The target is RNA 2',3'-cyclic phosphodiesterase from Candidatus Brocadiales.

Target sequence: MTIRVFIAIEIDSDIKNKLSEYLSKLKRTGADVRWVAPENIHLTLKFIGNIDEEVLTNLNQIINDAASGVRPFSISIGNIGAFPGLKNPRVVYVYVQERGNDLRRIHEKLDKGVERLGIRKESGKYVGHITLGRVKSQRKISKLKNALCSGTDCFFGLEKVTSLSLIQSKLTPRGPIYTRLNNFILN

Starting nanobody, numbered sequentially along the chain: QWQLVESGGGLVQAGGSLRLSCTASGFTYEIQMMGWYRQTAGNEREWVALIFNNGVKNYADSVKGRFTISRDNAKNTVYLQMNSLKPEDTAVYYCTAVTFDPEKDTLLQYWGQGTPVTVSS

The predicted pose of the binder on its target:
């Protein structure tokens, strides 16, 4: 039996609430955007995709190895980005920054570890972000653009990263439901 | 194909100033963020200053009030004005740029070759 999984850092409820308030403001523009549900806000480290359940033991070991020797660290969640740009947004996201290199090193270990499972390596160096929404049409896009540009100094908080999570994704008619399969404590 | 070309490094006395510049070219996707990191021998690169497409600027505490980052979006060029330089500012300064890959939903970071800065006492 196959399951769909990814590796993530779960975001504190206080920061999720601040992000949700910002999303509500953007949603009120009336732009045609598929916004991320508040309960689904997270920082993806590595998307894995569909795997057989028998692979979970190997995957758990890979994640445990990537977490090994990494002490808890802080990330800054703030500043709004858009692809291809704020003047023509198709994807809206918030940046995640760190003082050190802990996120990058964890991602590199995960990338290397999952190569044995046939999962492709990323080009370039990993940079964290949280996708907030994907534009579906140009309806009322000018109102969205104005809201994005006027919110230039959006800081949502500092997250202390203490663990990594293995998350199962199940698609339902009401959207995806995420279930934590395992949690890996940093120490 | 893609390039990040730094210039403006050199030797300067403590209390002096330098202005670094970096021009980005050849990137497939629009650059979302540019900035500067620095590295001393035997240590990891550390964050110095970042500037985003929307004009927001972030500075490391160690350089706040002394360094100013700016960007010419038309030229994809970022500048770092470094004032009141201290010997501990001695490092190789690396330009960085971040792009978004919409096909992979991924932000990716790229680095220049670095420009050395030496602050003598």
């Amino acid at each position: 039996m196959t399951i769909r999984v990814f590796i993530a850092i779960e975001i504190d409820s206080d920061i999720k609430n601040k992000l949700s308030e910002y999303l509500s403001k953007l949603k009120r523009t009336g732009a045609d955007v598929r916004w991320v549900a508040p309960e689904n806000i997270h920082l993806t480290l590595k998307f894995i995709g569909n795997i057989d359940e028998e692979v979970l033991t190997n995957l758990n070991q890979i994640i445990n190895d990537a977490a090994s020797g990494v002490r808890p660290f802080s990330i800054s969640i703030g500043n709004i980005g858009a692809f291809p740009g704020l003047k023509n947004p198709r994807v809206v996201y918030v940046y995640v920054q760190e003082r050190g290199n802990d996120l990058r090193r964890i991602h590199e270990k995960l990338d290397k570890g999952v190569e044995r499972l046939g999962i492709r390596k990323e080009s370039g160096k990993y940079v964290g972000h949280i996708t907030l929404g994907r534009v579906k049409s140009q309806r009322k896009i000018s109102k969205l653009k104005n809201a994005l540009c006027s919110g230039t100094d959006c800081f949502f908080g500092l997250e202390k990263v203490t663990s990594l999570s293995l998350i199962q994704s199940k698609l339902t008619p009401r959207g995806p439901i995420y279930t934590r399969l395992n949690n890996f404590i940093l120490n | 194909q893609w390039q990040l070309v730094e210039s403006g490094g050199g030797l300067v006395q403590a209390g002096g100033s330098l202005r670094l510049s970096c021009t980005a070219s050849g990137f497939t996707y629009e650059i979302q963020m540019m900035g500067w990191y620095r590295q001393t021998a035997g240590n990891e690169r550390e964050w110095v200053a970042l500037i985003f497409n929307n004009g927001v600027k972030n500075y490391a505490d160690s350089v706040k009030g002394r360094f100013t980052i700016s960007r010419d979006n038309a030229k994809n060029t970022v500048y770092l004005q470094m004032n009141s330089l201290k010997p501990e500012d001695t490092a190789v300064y690396y330009c960085t740029a971040v792009t978004f890959d919409p096909e992979k939903d991924t932000l990716l970071q790229y680095w220049g070759q670095g420009t050395p800065v030496t602050v003598s006492s």

All structures and changes in binding here come from computation, not experiment.

Problem: How does the starting binder respond to K104→H and L107→W, both in CDR3?

Solution: The mutant ranks lower, so the starting design remains the parent. Binder K104 only grazes target E122, but L107 rests against target Y93, Y95, V127 and H129 and forms a backbone hydrogen bond with V127. Tryptophan may be too bulky there, although the mutant has no reliable pose and neither substitution is tested alone.

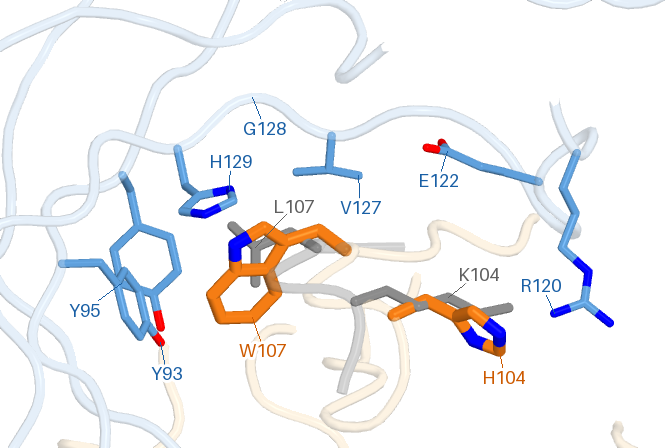
L107→W and K104→H near target Y93, Y95, E122, V127 and H129, with old side chains gray, new ones orange and target residues blue. Each close-up shows one of several predicted models, with close polar atoms joined by dashes; the text follows the consensus of the predictions, so the two can differ.

Problem: What does Q32→I in CDR1 do?

Solution: It is predicted to destabilize the complex. The glutamine hydrogen-bonds to target Y93 and the backbone of P84, packs against Y93, and bonds to Y95 through its own backbone. The mutant cannot be placed with confidence, but isoleucine's inability to form side-chain hydrogen bonds is a likely cost.

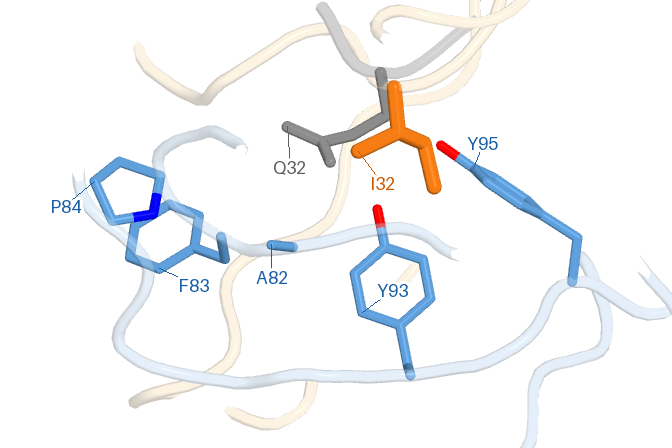
Q32→I, laid onto the parent's pose, beside target F83, P84, Y93 and Y95.

Problem: Where does a mutant with L107→I and Q109→Y in CDR3 rank?

Solution: It scores below the parent. The original residues pair their backbones with target V127 and K125, respectively, and both lean on V127. A beta-branched isoleucine or a large tyrosine ring could disturb this pairing, though no dependable structure shows which matters.

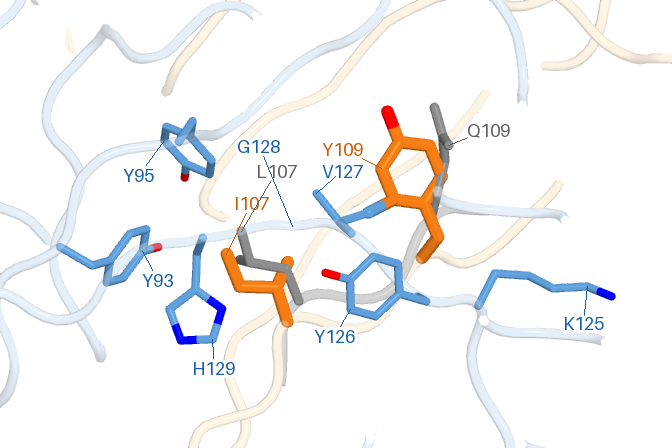
L107→I and Q109→Y with target Y93, Y95, K125, V127 and H129.

Problem: What follows from L108→S, also in CDR3?

Solution: The modelled interaction gets weaker. Leucine covers target G124, a loop residue whose lack of a side chain leaves its backbone accessible. Small, polar serine probably covers it less well, but the mutant's pose is uncertain.

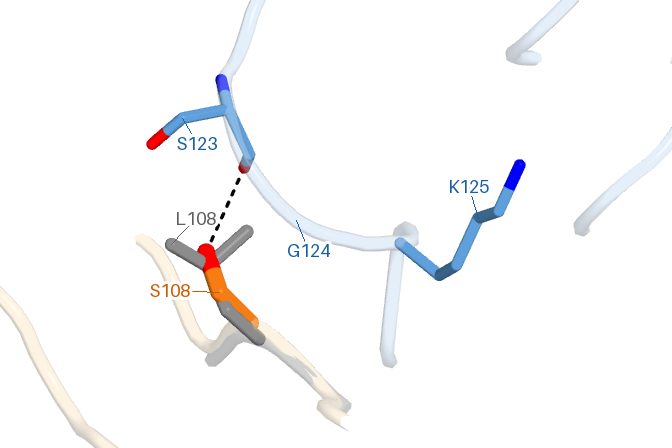
L108→S next to target S123, G124 and K125.

Problem: M33→D in CDR1 is paired with F52→M in CDR2. What is the effect?

Solution: The predicted effect is negative. In the parent, F52 lies against target N79 and Y95, while M33 just brushes Y95. Losing the flat ring or adding a negative charge nearby could each be responsible, and the mutant yields no trustworthy pose.

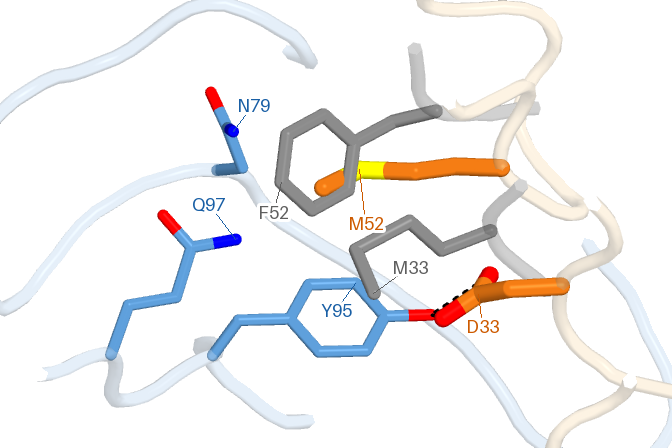
F52→M and M33→D near target N79, Y95 and Q97.

Problem: How does Q32→W in CDR1 fare?

Solution: It ranks lower than the parent, with no well-defined binding pose. Tryptophan offers more surface than glutamine but cannot reproduce its compact amide beside target P84 and Y93. Together with the isoleucine result, this suggests that hydrogen-bond geometry matters more here than hydrophobicity.

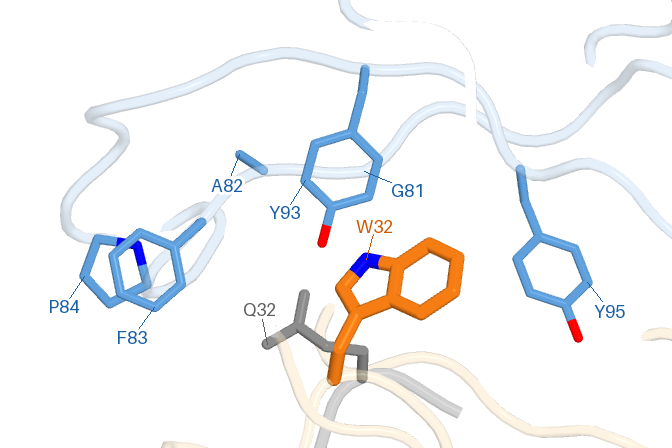
Q32→W beside target F83, P84, Y93 and Y95.

Problem: What happens with Q109→E in CDR3?

Solution: The modelled interaction gets stronger, and this mutant becomes the parent. Glutamate keeps the backbone bond to target K125 and the packing on V127, and adds a salt bridge to R104 on a target helix. That charge pair, gained with almost no change in shape, appears to outweigh lost packing on target K125 and between binder V56 and target T152.

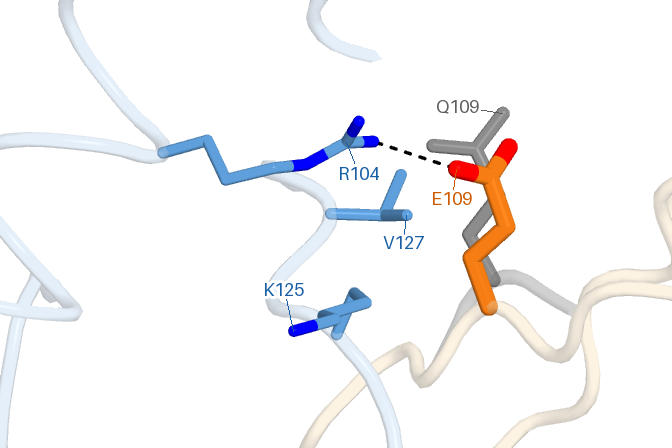
Q109→E with target R104, K125 and V127.

Problem: How does F100→L in CDR3 affect the new parent?

Solution: The mutant scores far below it. The phenylalanine sits among target F83, V91, Y93 and H129, a largely aromatic patch on the strands. Leucine is smaller and not flat, so it may fill this site poorly in this parent, although its placement cannot be modelled reliably.

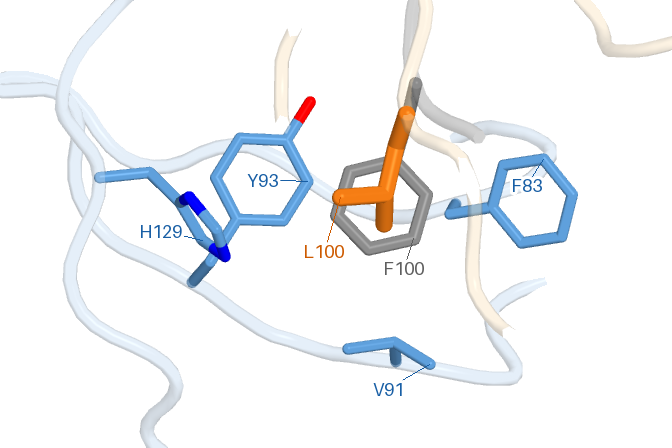
F100→L among target F83, V91, Y93 and H129.

Problem: What is the result of F52→Q in CDR2?

Solution: The substitution is predicted to destabilize the complex. Where the ring packs against target N79 and Y95, glutamine only skims those residues and I80. Binder M33 gains packing on target Y95, but apparently too little to replace the aromatic surface.

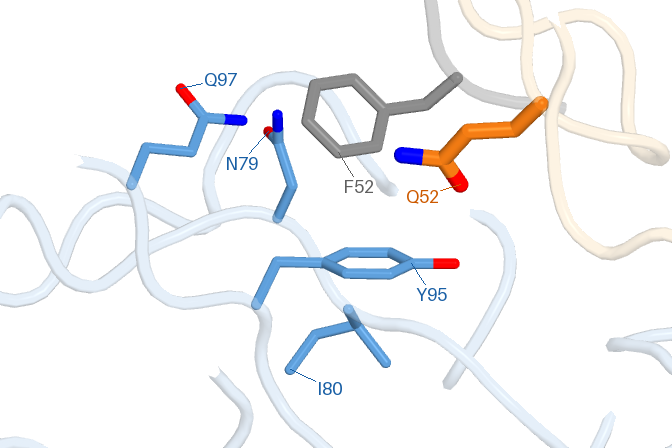
F52→Q near target N79, I80, Y95 and Q97.

Problem: Where does M33→R in CDR1 rank?

Solution: It ranks far higher, and R33 joins E109 in the parent. Methionine makes only glancing contact with target Q97, and arginine is similarly loose against Y95, Q97 and V127. Elsewhere, binder N53 gains packing on target L86. These small changes do not explain so large a gain.

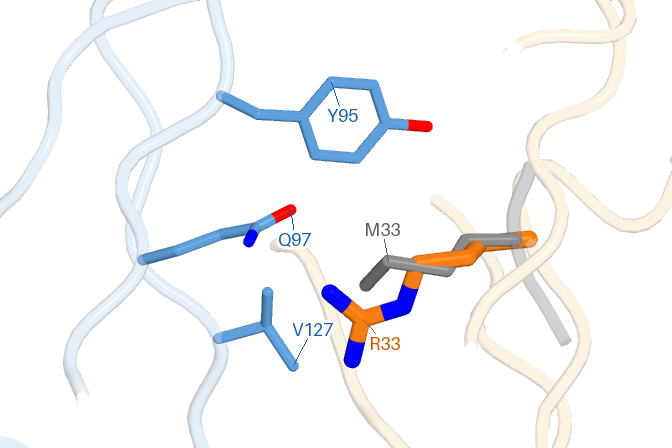
M33→R near target Y95, Q97 and V127.

Problem: What do T106→I and L107→M, neighbors in CDR3, do together?

Solution: They are predicted to stabilize the complex, and both are carried forward. Threonine scarcely reaches target H129, whereas isoleucine packs against target E122. Methionine retains leucine's contacts with target Y93, Y95, V127 and H129, including the backbone bond.

Nearby, binder Q32 and N54 gain packing on target F83 and T152, respectively, and binder N53 trades target L86 for a hydrogen bond to the P84 backbone. Binder F100 loses contact with target Y93, and binder D105 loses a backbone bond to target H129. Added nonpolar surface and methionine's flexibility may improve the fit, but neither substitution can be credited alone.

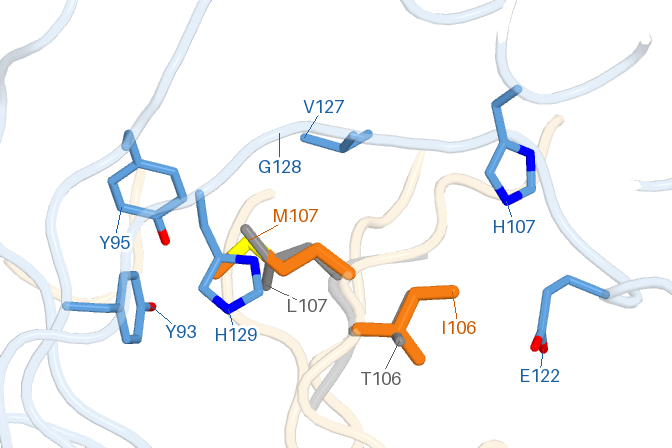
L107→M and T106→I with target Y93, Y95, E122, V127 and H129.

Problem: How does a mutant with F100→R and Y110→L in CDR3 compare?

Solution: The predicted effect is strongly negative, and no reliable pose emerges. In the parent, F100 contacts target F83, V91 and H129, while Y110 lies on target S123 and G124 and hydrogen-bonds to S123. Arginine would bring charge into a mostly nonpolar patch, and leucine lacks tyrosine's ring and hydroxyl. Either could contribute.

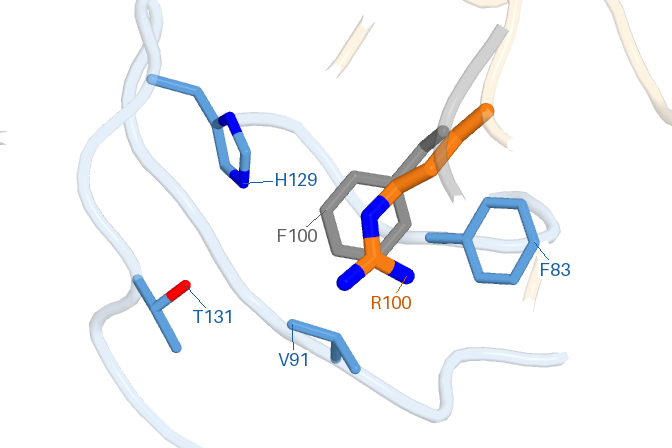
F100→R among target F83, V91, H129 and T131.

Problem: What comes of P102→W in CDR3?

Solution: The mutant scores below the parent. Tryptophan keeps proline's packing on target F83 and its backbone bond to R134, and also reaches R90 and V91. Binder F100 regains target Y93, but binder Q32 and Y110 lose their packing on target F83 and S123, respectively. Those losses, or the loss of proline's rigidity, may outweigh the added contacts.

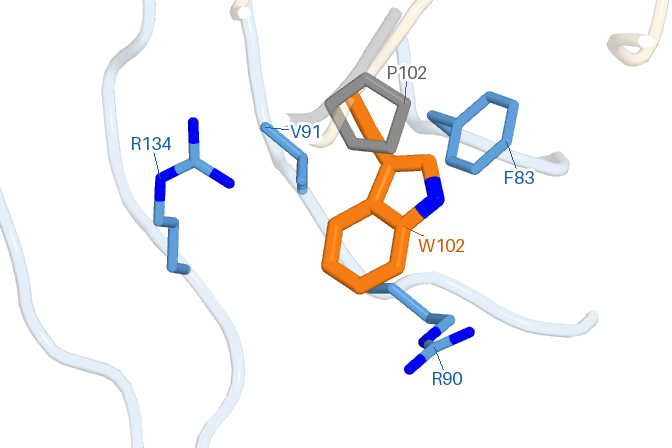
P102→W beside target F83, R90, V91 and R134.

Problem: E30→A in CDR1 accompanies N53→G in CDR2. How does the pair fare?

Solution: The modelled interaction gets weaker. Alanine still rests on target P84, as glutamate does, but glycine gives up asparagine's hydrogen bond to the P84 backbone and merely grazes L86. Binder Q32 gains packing on target Y93, while binder V56 loses target T152. The missing bond and a more flexible CDR2 are plausible causes, though E30→A may share the cost.

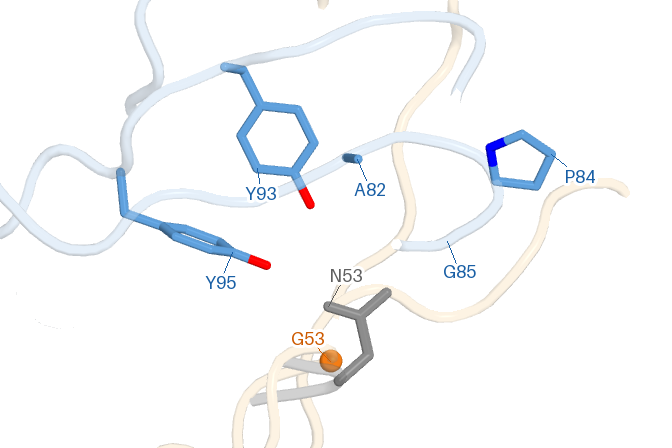
N53→G near target A82, P84 and G85.

Problem: What is the effect of combining V98→A and F100→L in CDR3?

Solution: The ranking is essentially unchanged, and the parent is kept. Alanine loses most of valine's contact with target V127, which binder R33 now packs against. Leucine holds target F83 and H129 and exchanges V91 for Y93. Binder D105 swaps its salt bridge with target R134 for a hydrogen bond to T44, binder I106 leaves target E122, and binder Y110 loses its bond to target S123.

F100→L alone is very costly in an earlier parent, so its effect seems to depend on context. Either V98→A or the substitutions adopted since may help accommodate it.

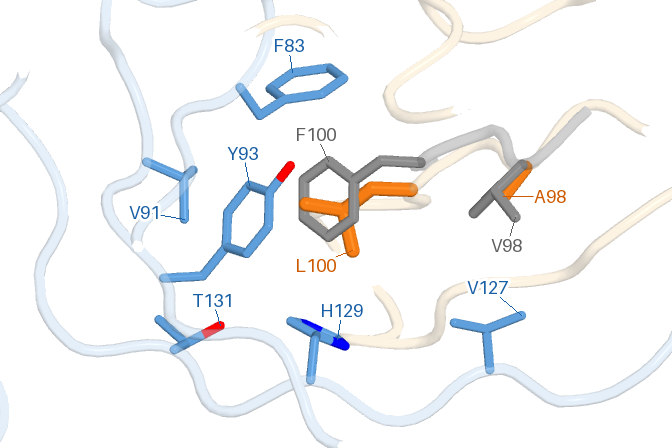
F100→L and V98→A with target F83, V91, Y93, V127 and H129.

Problem: What happens when M107→L and E109→Q restore two starting residues in CDR3?

Solution: The mutant ranks far lower. Leucine makes the same contacts as methionine. Glutamine keeps the backbone bond to target K125 and packs on K125 and V127, but the salt bridge to target R104 disappears. Binder F100 regains target Y93, while binder Q32 loses packing on target F83, and binder N53 and N54 lose hydrogen bonds to target P84 and N79. A cost from the lost charge pair would agree with the earlier Q109→E result, though position 107 may also contribute.

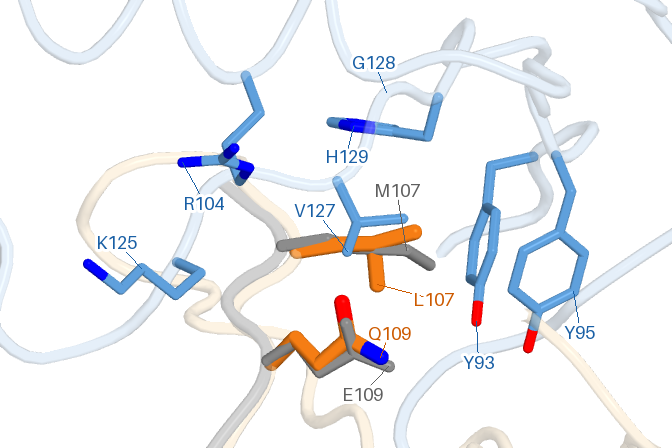
M107→L and E109→Q with target Y93, Y95, R104, K125 and V127.

The best design overall carries M33→R, T106→I, L107→M and Q109→E. It ranks far higher than the starting nanobody, and its interface is predicted with confidence.

Final sequence: QWQLVESGGGLVQAGGSLRLSCTASGFTYEIQRMGWYRQTAGNEREWVALIFNNGVKNYADSVKGRFTISRDNAKNTVYLQMNSLKPEDTAVYYCTAVTFDPEKDIMLEYWGQGTPVTVSS

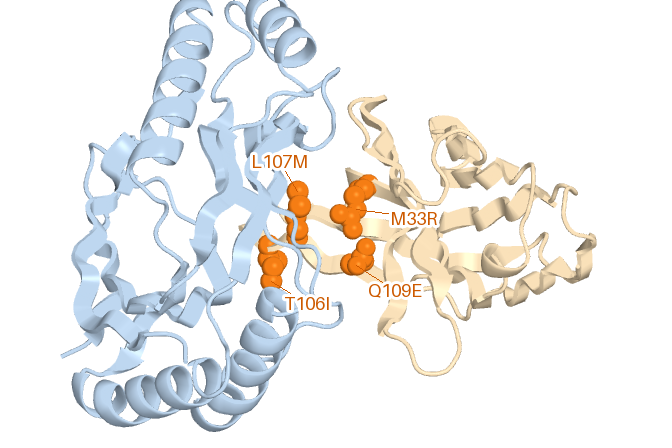
The whole final complex, with the target pale blue, the binder pale orange and side chains that differ from the start as orange spheres.

The predictions favor a binder whose CDR3 covers the target's aromatic strand surface and pairs its backbone, at positions 107 and 109, with target V127 and K125. Position 109 does best with an acidic side chain facing target R104. Position 107 suits a flexible hydrophobic residue, with methionine favored alongside isoleucine at 106. Phenylalanine is the safest choice at 100, since leucine is tolerated in only one context. Outside CDR3, the models prefer glutamine's amide at binder position 32, an aromatic ring at 52 and arginine at 33, although the contacts leave that last preference unexplained.

The predictions disfavor hydrophobic replacements for binder Q32, glutamine at 52, serine at 108 and tryptophan in place of P102. Less certainly, because they come from paired substitutions, they also argue against aspartate at 33, glycine at 53, arginine at 100, and tryptophan or isoleucine at 107.